Student: The target is a Streptomyces N-acetyltransferase: MSAARVRHAQRSDLPRVAELAAQHARYERAEPPVADLAERLAVLLFDVPSPLLGCLVAELPEGEVVGYATCSPALSTWEGREYLHMDCLFLAPDHRGLGLGALLMDAVADRARSLGLAEVQWQTPVWNEGAIRFYARRGALGADKRRFSMRVEP

The starting minibinder is: DDDDDDDDSEEGRRRRYLRRLQRAIERFIKHGELDPELQEEPDDDEQHEVFELLGLSFEERRELSKRLSRAREAYEAEEARR

Tutor: All structures here are computed, so every effect on binding is a prediction, not a measurement.

Student: Round one makes p.Glu46Phe, p.Arg62Met and p.Ser65Glu in the binder. Glu46 pairs with target Arg133 and Arg137, Arg62 pairs with target Glu62 and Glu64, and Ser65 hydrogen-bonds to target backbone. What happens?

Tutor: Predicted affinity decreases. No reliable pose emerges, but removing two salt-bridging residues is a plausible cause.

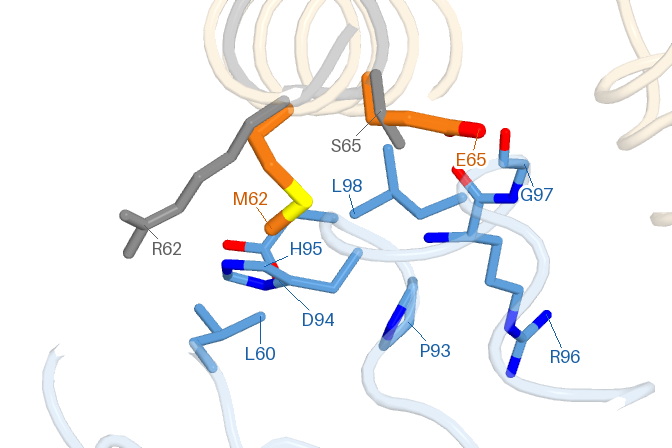
Changes p.Arg62Met and p.Ser65Glu are overlaid on the earlier pose near target Asp94 and His95, with old side chains gray, new ones orange and target residues blue. Dashes in these pictures mark polar contacts in a single prediction; the text follows the consensus of the predictions, so the two can differ.

Student: What about p.Asp44Lys, p.His48Gln and p.Lys66Asn? The old residues touch, respectively, the backbone of the target's Gly97–Gly101 stretch, its Leu98 and Gly99, and its Asp94.

Tutor: The modelled interaction gets weaker, with an uncertain pose. Lysine probably cannot replace aspartate as an acceptor of backbone hydrogen bonds.

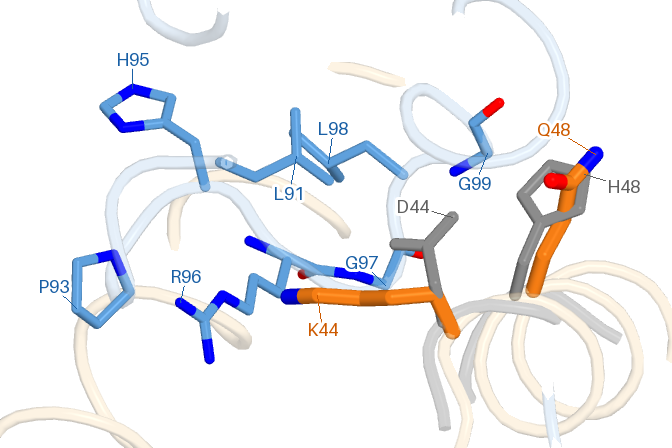
Changes p.Asp44Lys and p.His48Gln are overlaid on the earlier pose near target Gly97–Gly99.

Student: And p.Glu46Asp, p.His48Phe and p.Phe58Pro, where the originals meet target Arg133 and Arg137, Leu98 and Gly99, and Pro61?

Tutor: They are predicted to diminish binding. Placement is unreliable, though proline may disturb the binder's fourth helix.

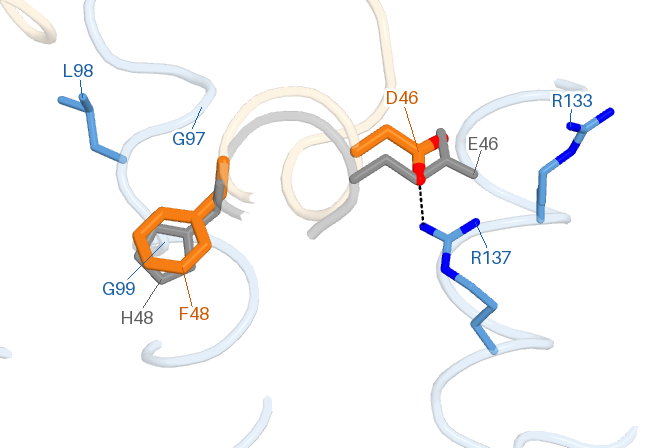
Changes p.His48Phe and p.Glu46Asp appear with target Leu98, Arg133 and Arg137.

Student: Next come p.Phe58Ser, p.Arg62Glu and p.Ser69Asp, replacing contacts with target Pro61, the two glutamates and Asp94.

Tutor: Predicted affinity decreases, without a dependable pose. The new acids may be repelled by this acidic patch.

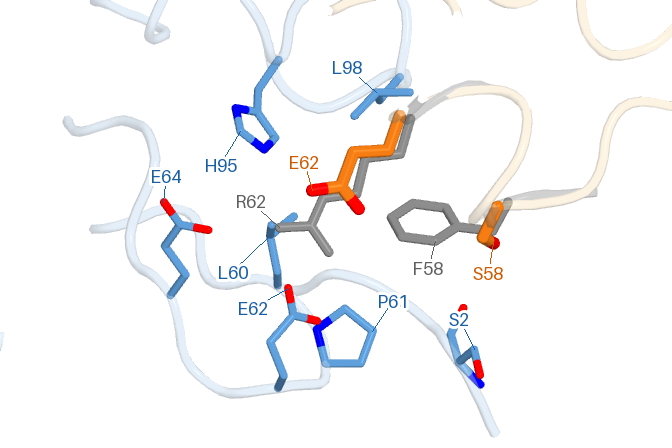
Changes p.Arg62Glu and p.Phe58Ser are overlaid on the earlier pose near target Pro61, Glu62 and Glu64.

Student: How do p.Asp43Glu, p.Asp45Val and p.Phe51Gln fare? Both aspartates touch target Phe134, and the phenylalanine covers target Gly97.

Tutor: The modelled interaction weakens. The pose is too doubtful for contacts to explain why.

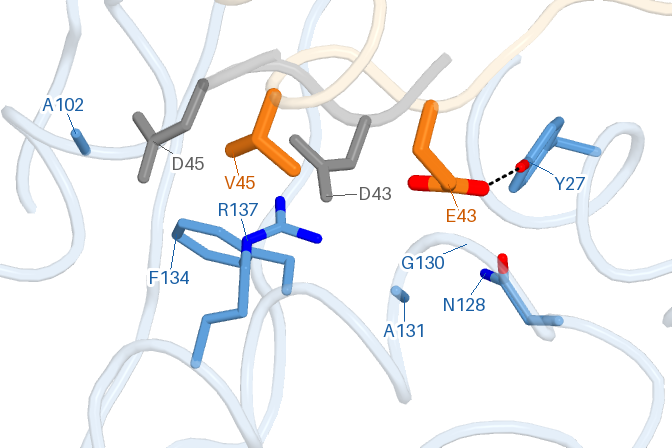
Changes p.Asp43Glu and p.Asp45Val appear with target Gly130 and Phe134.

Student: And p.Asp44Glu, p.Phe51Trp and p.Arg62Phe? The first two sites meet the target's glycine-rich stretch, the third its glutamates.

Tutor: Predicted binding diminishes, so the start remains the running best. Placement is unclear; larger side chains may fit poorly against that backbone.

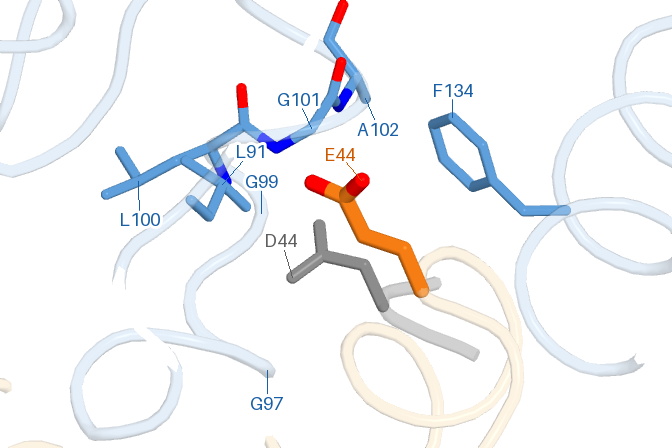
Change p.Asp44Glu is overlaid on the earlier pose near target Gly97, Leu100 and Gly101.

Student: Now p.Arg14Tyr, p.Tyr17Arg and p.Glu41Phe. Binder Arg14 lies against target Arg137, Tyr17 has no steady partner, and Glu41 pairs with target Arg96.

Tutor: Predicted affinity increases, and all three carry forward. Tyr14 rests on target Arg137, Phe41 on target Tyr27, and Arg17 on target Arg133 despite their like charges. Relieved repulsion at 14 and aromatic packing at 41 may both help.

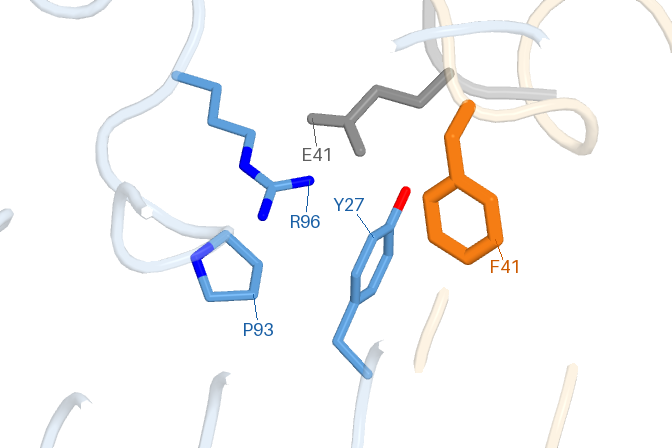
Change p.Glu41Phe appears with target Tyr27, Pro93 and Arg96.

Student: Then p.Asp43Ala, p.Gln47Arg and p.Arg61Lys? Asp43 touches target Gly130 and Phe134, Gln47 meets target Arg96 and Gly97, and Arg61 grazes target Leu98.

Tutor: The modelled interaction gets much stronger, making this the running best. Ala43 has no steady contact, Arg47 lies on target Gly97, and Lys61 on target Leu98. Binder Pro42 and Asp44 gain contacts with target Arg96. The binder's loop may settle better, though no single change can be credited.

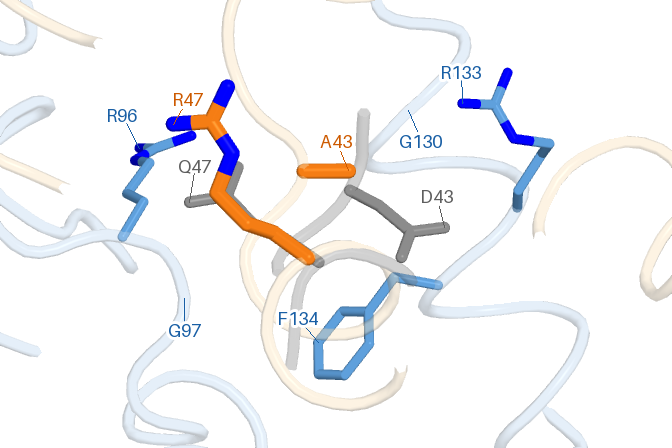
Changes p.Gln47Arg and p.Asp43Ala appear with target Arg96, Gly97 and Phe134.

Student: What of p.Tyr14Trp, p.Asp45Met and p.Arg62Leu, at sites touching target Arg137, Phe134 and the glutamates?

Tutor: Predicted affinity decreases sharply. Trp14 and Met45 keep those partners, while Leu62 meets target His95 and Leu98. Losing its salt bridges is the likeliest cost.

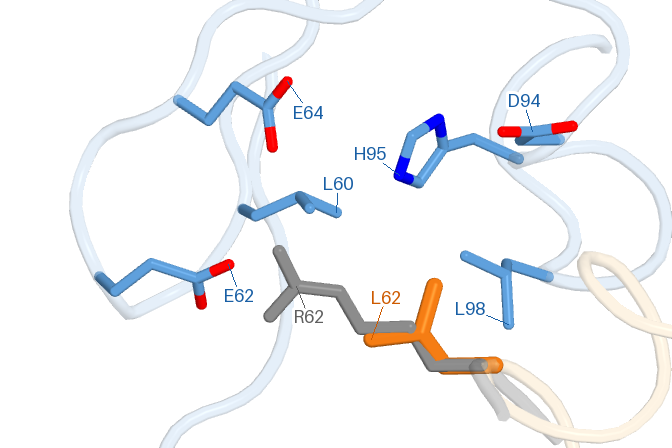
Change p.Arg62Leu appears with target Glu62, Glu64 and His95.

Student: Consider p.Tyr14Arg, p.Glu33Thr and p.Phe41Glu. Tyr14 touches target Arg137, Glu33 nothing steadily, and Phe41 now spans target Tyr27, Pro93 and Arg96.

Tutor: These are predicted to diminish binding greatly. Thr33 remains unengaged, and Glu41 pairs with target Arg96. That bridge apparently cannot offset lost aromatic packing and renewed repulsion at 14.

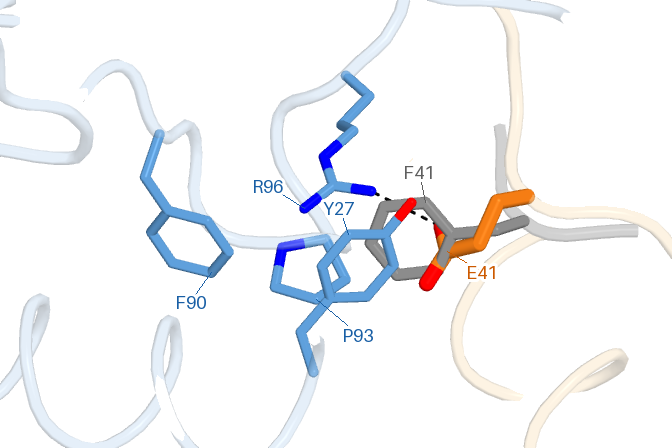
Change p.Phe41Glu appears with target Tyr27, Pro93 and Arg96.

Student: And p.Glu11His, p.Asp44Pro and p.Phe58Tyr? Glu11 pairs with target Arg137, Asp44 bonds to the glycine-rich stretch, and Phe58 covers target Pro61 and Leu98.

Tutor: The modelled interaction gets far weaker, with no trustworthy pose. Proline lacks aspartate's hydrogen-bonding carboxylate, which may matter most.

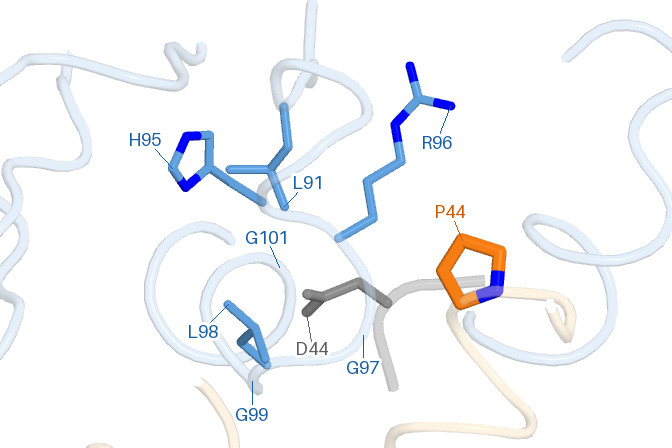
Change p.Asp44Pro appears with target Gly97, Gly99 and Gly101.

Student: How about p.Arg17Asp, p.Phe41Tyr and p.Lys61Phe, replacing contacts with target Arg133, the Tyr27 patch and Leu98?

Tutor: A large decrease in predicted affinity follows. The pose is uncertain, leaving the cause unresolved.

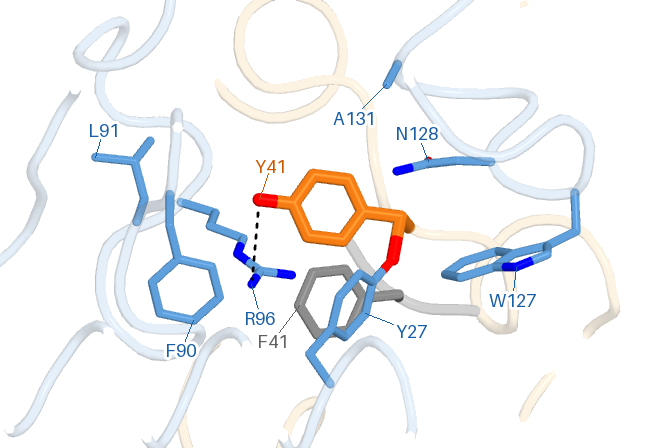
Change p.Phe41Tyr appears with target Tyr27 and Arg96.

Student: Next are p.Arg17Leu, p.Phe41Asp and p.Glu46Asp. Binder Arg17 and Glu46 meet target Arg133, and Phe41 covers the target's Tyr27 patch.

Tutor: Predicted binding diminishes. Leu17 and Asp46 retain their partner, but Asp41 keeps only target Tyr27, suggesting it covers too little surface.

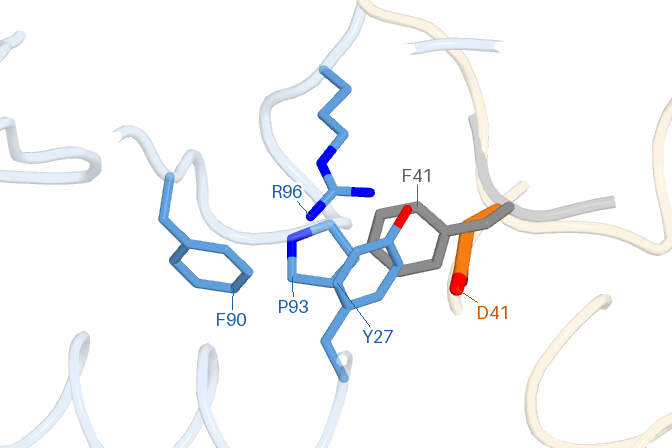
Change p.Phe41Asp appears with target Tyr27, Pro93 and Arg96.

Student: What do p.Tyr14Arg, p.Phe41Glu and p.Arg47Gln do? The current residues touch target Arg137, the Tyr27 patch and Gly97.

Tutor: The modelled interaction weakens greatly. Glu41 and Gln47 regain polar bonds to target Arg96, but binder Pro42 loses its hold there. Repulsion at 14 and the missing ring at 41 again look costly.

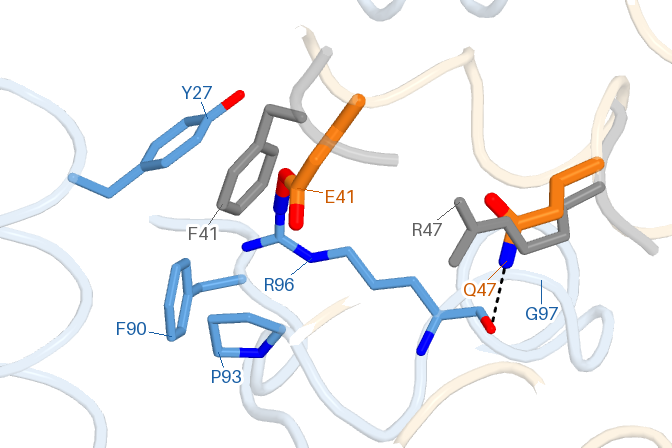
Changes p.Phe41Glu and p.Arg47Gln appear with target Tyr27, Arg96 and Gly97.

Student: And p.Glu11Asp, p.Arg17Ile and p.Asp44His, at sites meeting target Arg137, Arg133 and the glycine-rich backbone?

Tutor: Predicted affinity decreases steeply. Asp11 and Ile17 keep their partners, but His44 touches only target Arg96. The pose shifts and binder Phe41 loses its packing, suggesting Asp44 acts as an anchor.

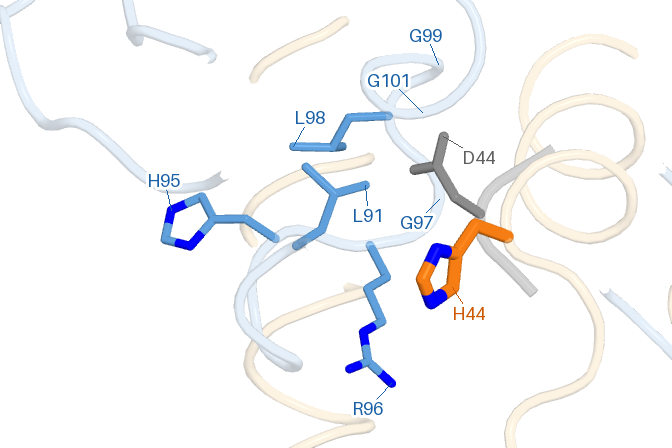
Change p.Asp44His appears with target Arg96, Gly97 and Gly99.

Student: Now p.Phe41Tyr, p.Pro42Asp and p.Arg72Lys. Phe41 covers the target's Tyr27 patch, Pro42 holds target Arg96, and Arg72 brushes target Pro93.

Tutor: The modelled interaction gets weaker. Tyr41 moves to target Arg133, Asp42 pairs with target Arg96, and Lys72 has no steady partner. Leaving the patch may outweigh the new salt bridge.

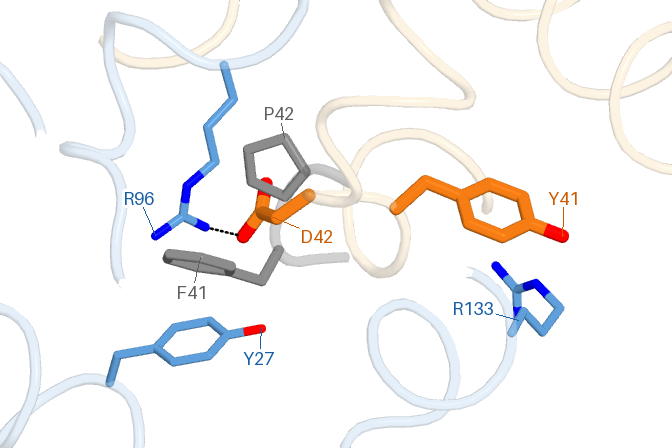
Changes p.Phe41Tyr and p.Pro42Asp appear near target Tyr27, Arg96 and Arg133, with the old binder overlaid on the new pose.

Student: What about p.Phe41Ala, p.Asp44Val and p.Arg62Gly, whose originals engage the target's Tyr27 patch, glycine-rich stretch and glutamates?

Tutor: They are predicted to diminish binding severely. No pose is convincing, plausibly because ring packing, hydrogen bonds and salt bridges go together.

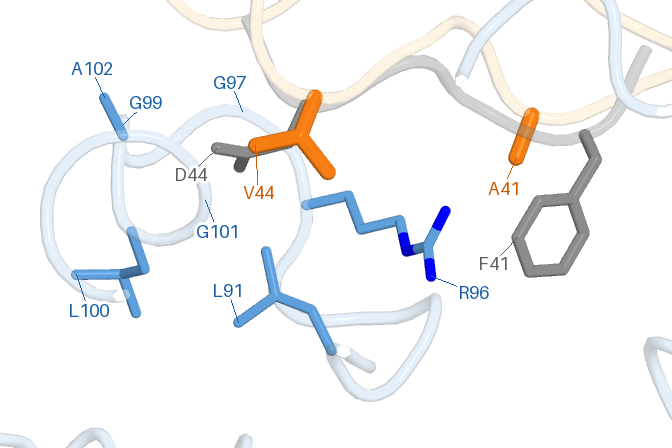
Changes p.Asp44Val and p.Phe41Ala are overlaid on the earlier pose near target Arg96, Gly97 and Gly101.

Student: And p.Arg17Tyr, p.Phe58Gln and p.Lys66His? Arg17 touches target Arg133, Phe58 covers target Pro61 and Leu98, and Lys66 grazes target Asp94 and His95.

Tutor: Predicted affinity decreases greatly. His66 hydrogen-bonds to target Asp94, but Tyr17 hardly reaches its partner and Gln58 disengages, so lost packing probably dominates.

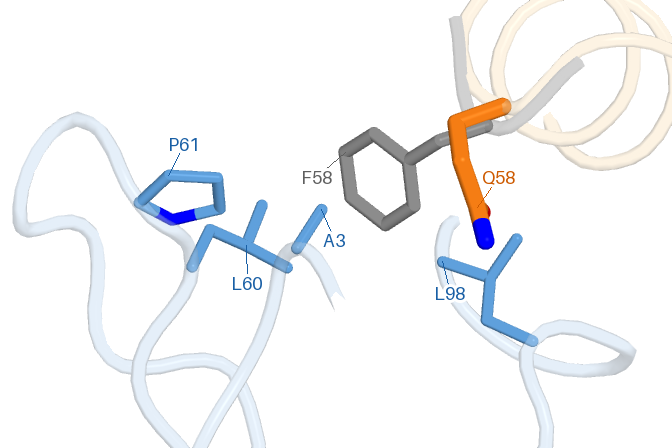
Change p.Phe58Gln appears with target Pro61 and Leu98.

Student: How do p.Tyr14Arg, p.Phe41Pro and p.Arg47Met fare, replacing contacts with target Arg137, the Tyr27 patch and Gly97?

Tutor: The modelled interaction weakens. Met47 touches target Arg96 and Gly97, Pro41 keeps only target Tyr27, and binder Glu11 loses its salt bridge. Reduced packing and repulsion between Arg14 and target Arg137 may contribute.

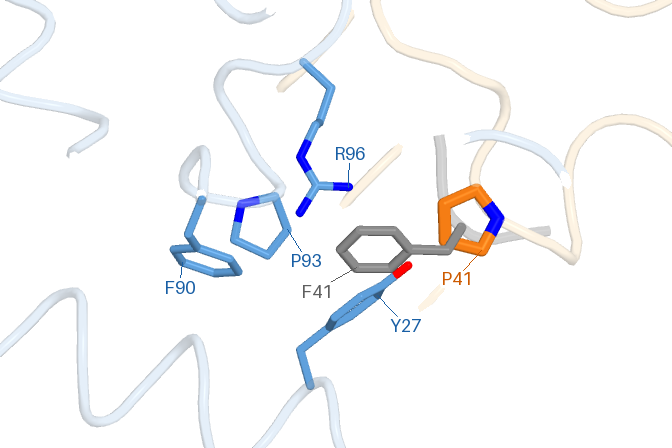
Change p.Phe41Pro appears with target Tyr27, Pro93 and Arg96.

Student: Which design comes out best overall?

Tutor: Round eight's, with a confidently modelled interface and far stronger predicted binding than the start. It carries p.Arg14Tyr, p.Tyr17Arg, p.Glu41Phe, p.Asp43Ala, p.Gln47Arg and p.Arg61Lys: DDDDDDDDSEEGRYRRRLRRLQRAIERFIKHGELDPELQEFPADDERHEVFELLGLSFEEKRELSKRLSRAREAYEAEEARR

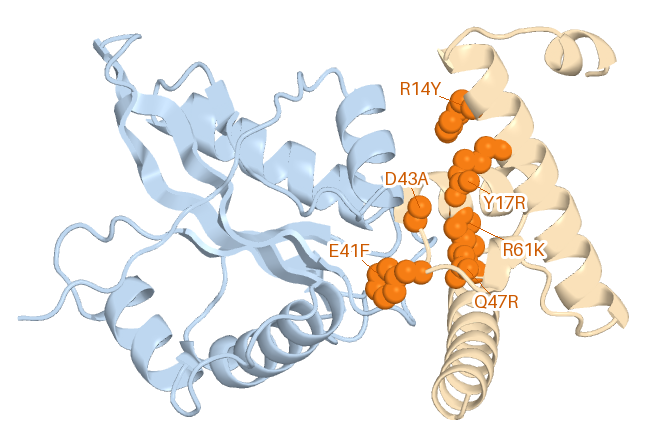
The whole complex shows the target in pale blue, the binder in pale orange and side chains differing from the start as orange spheres.

Student: So what does this target want?

Tutor: Changes come in groups, so each preference is an inference. The predictions favor Asp44 against the target's Gly97–Gly101 backbone, Arg62 between target Glu62 and Glu64, and acids at 11 and 46 facing target Arg137 and Arg133.

For packing, they favor Phe41 across target Tyr27, Pro93 and Arg96, Phe58 on target Pro61 and Leu98, and neutral Tyr14 on target Arg137. Binder Pro42 is worth keeping, as are Ala43, Arg47 and Lys61 as a set.

They disfavor replacing binder Asp44 or Arg62, restoring arginine at 14, and giving up either phenylalanine, even when a new salt bridge appears in exchange.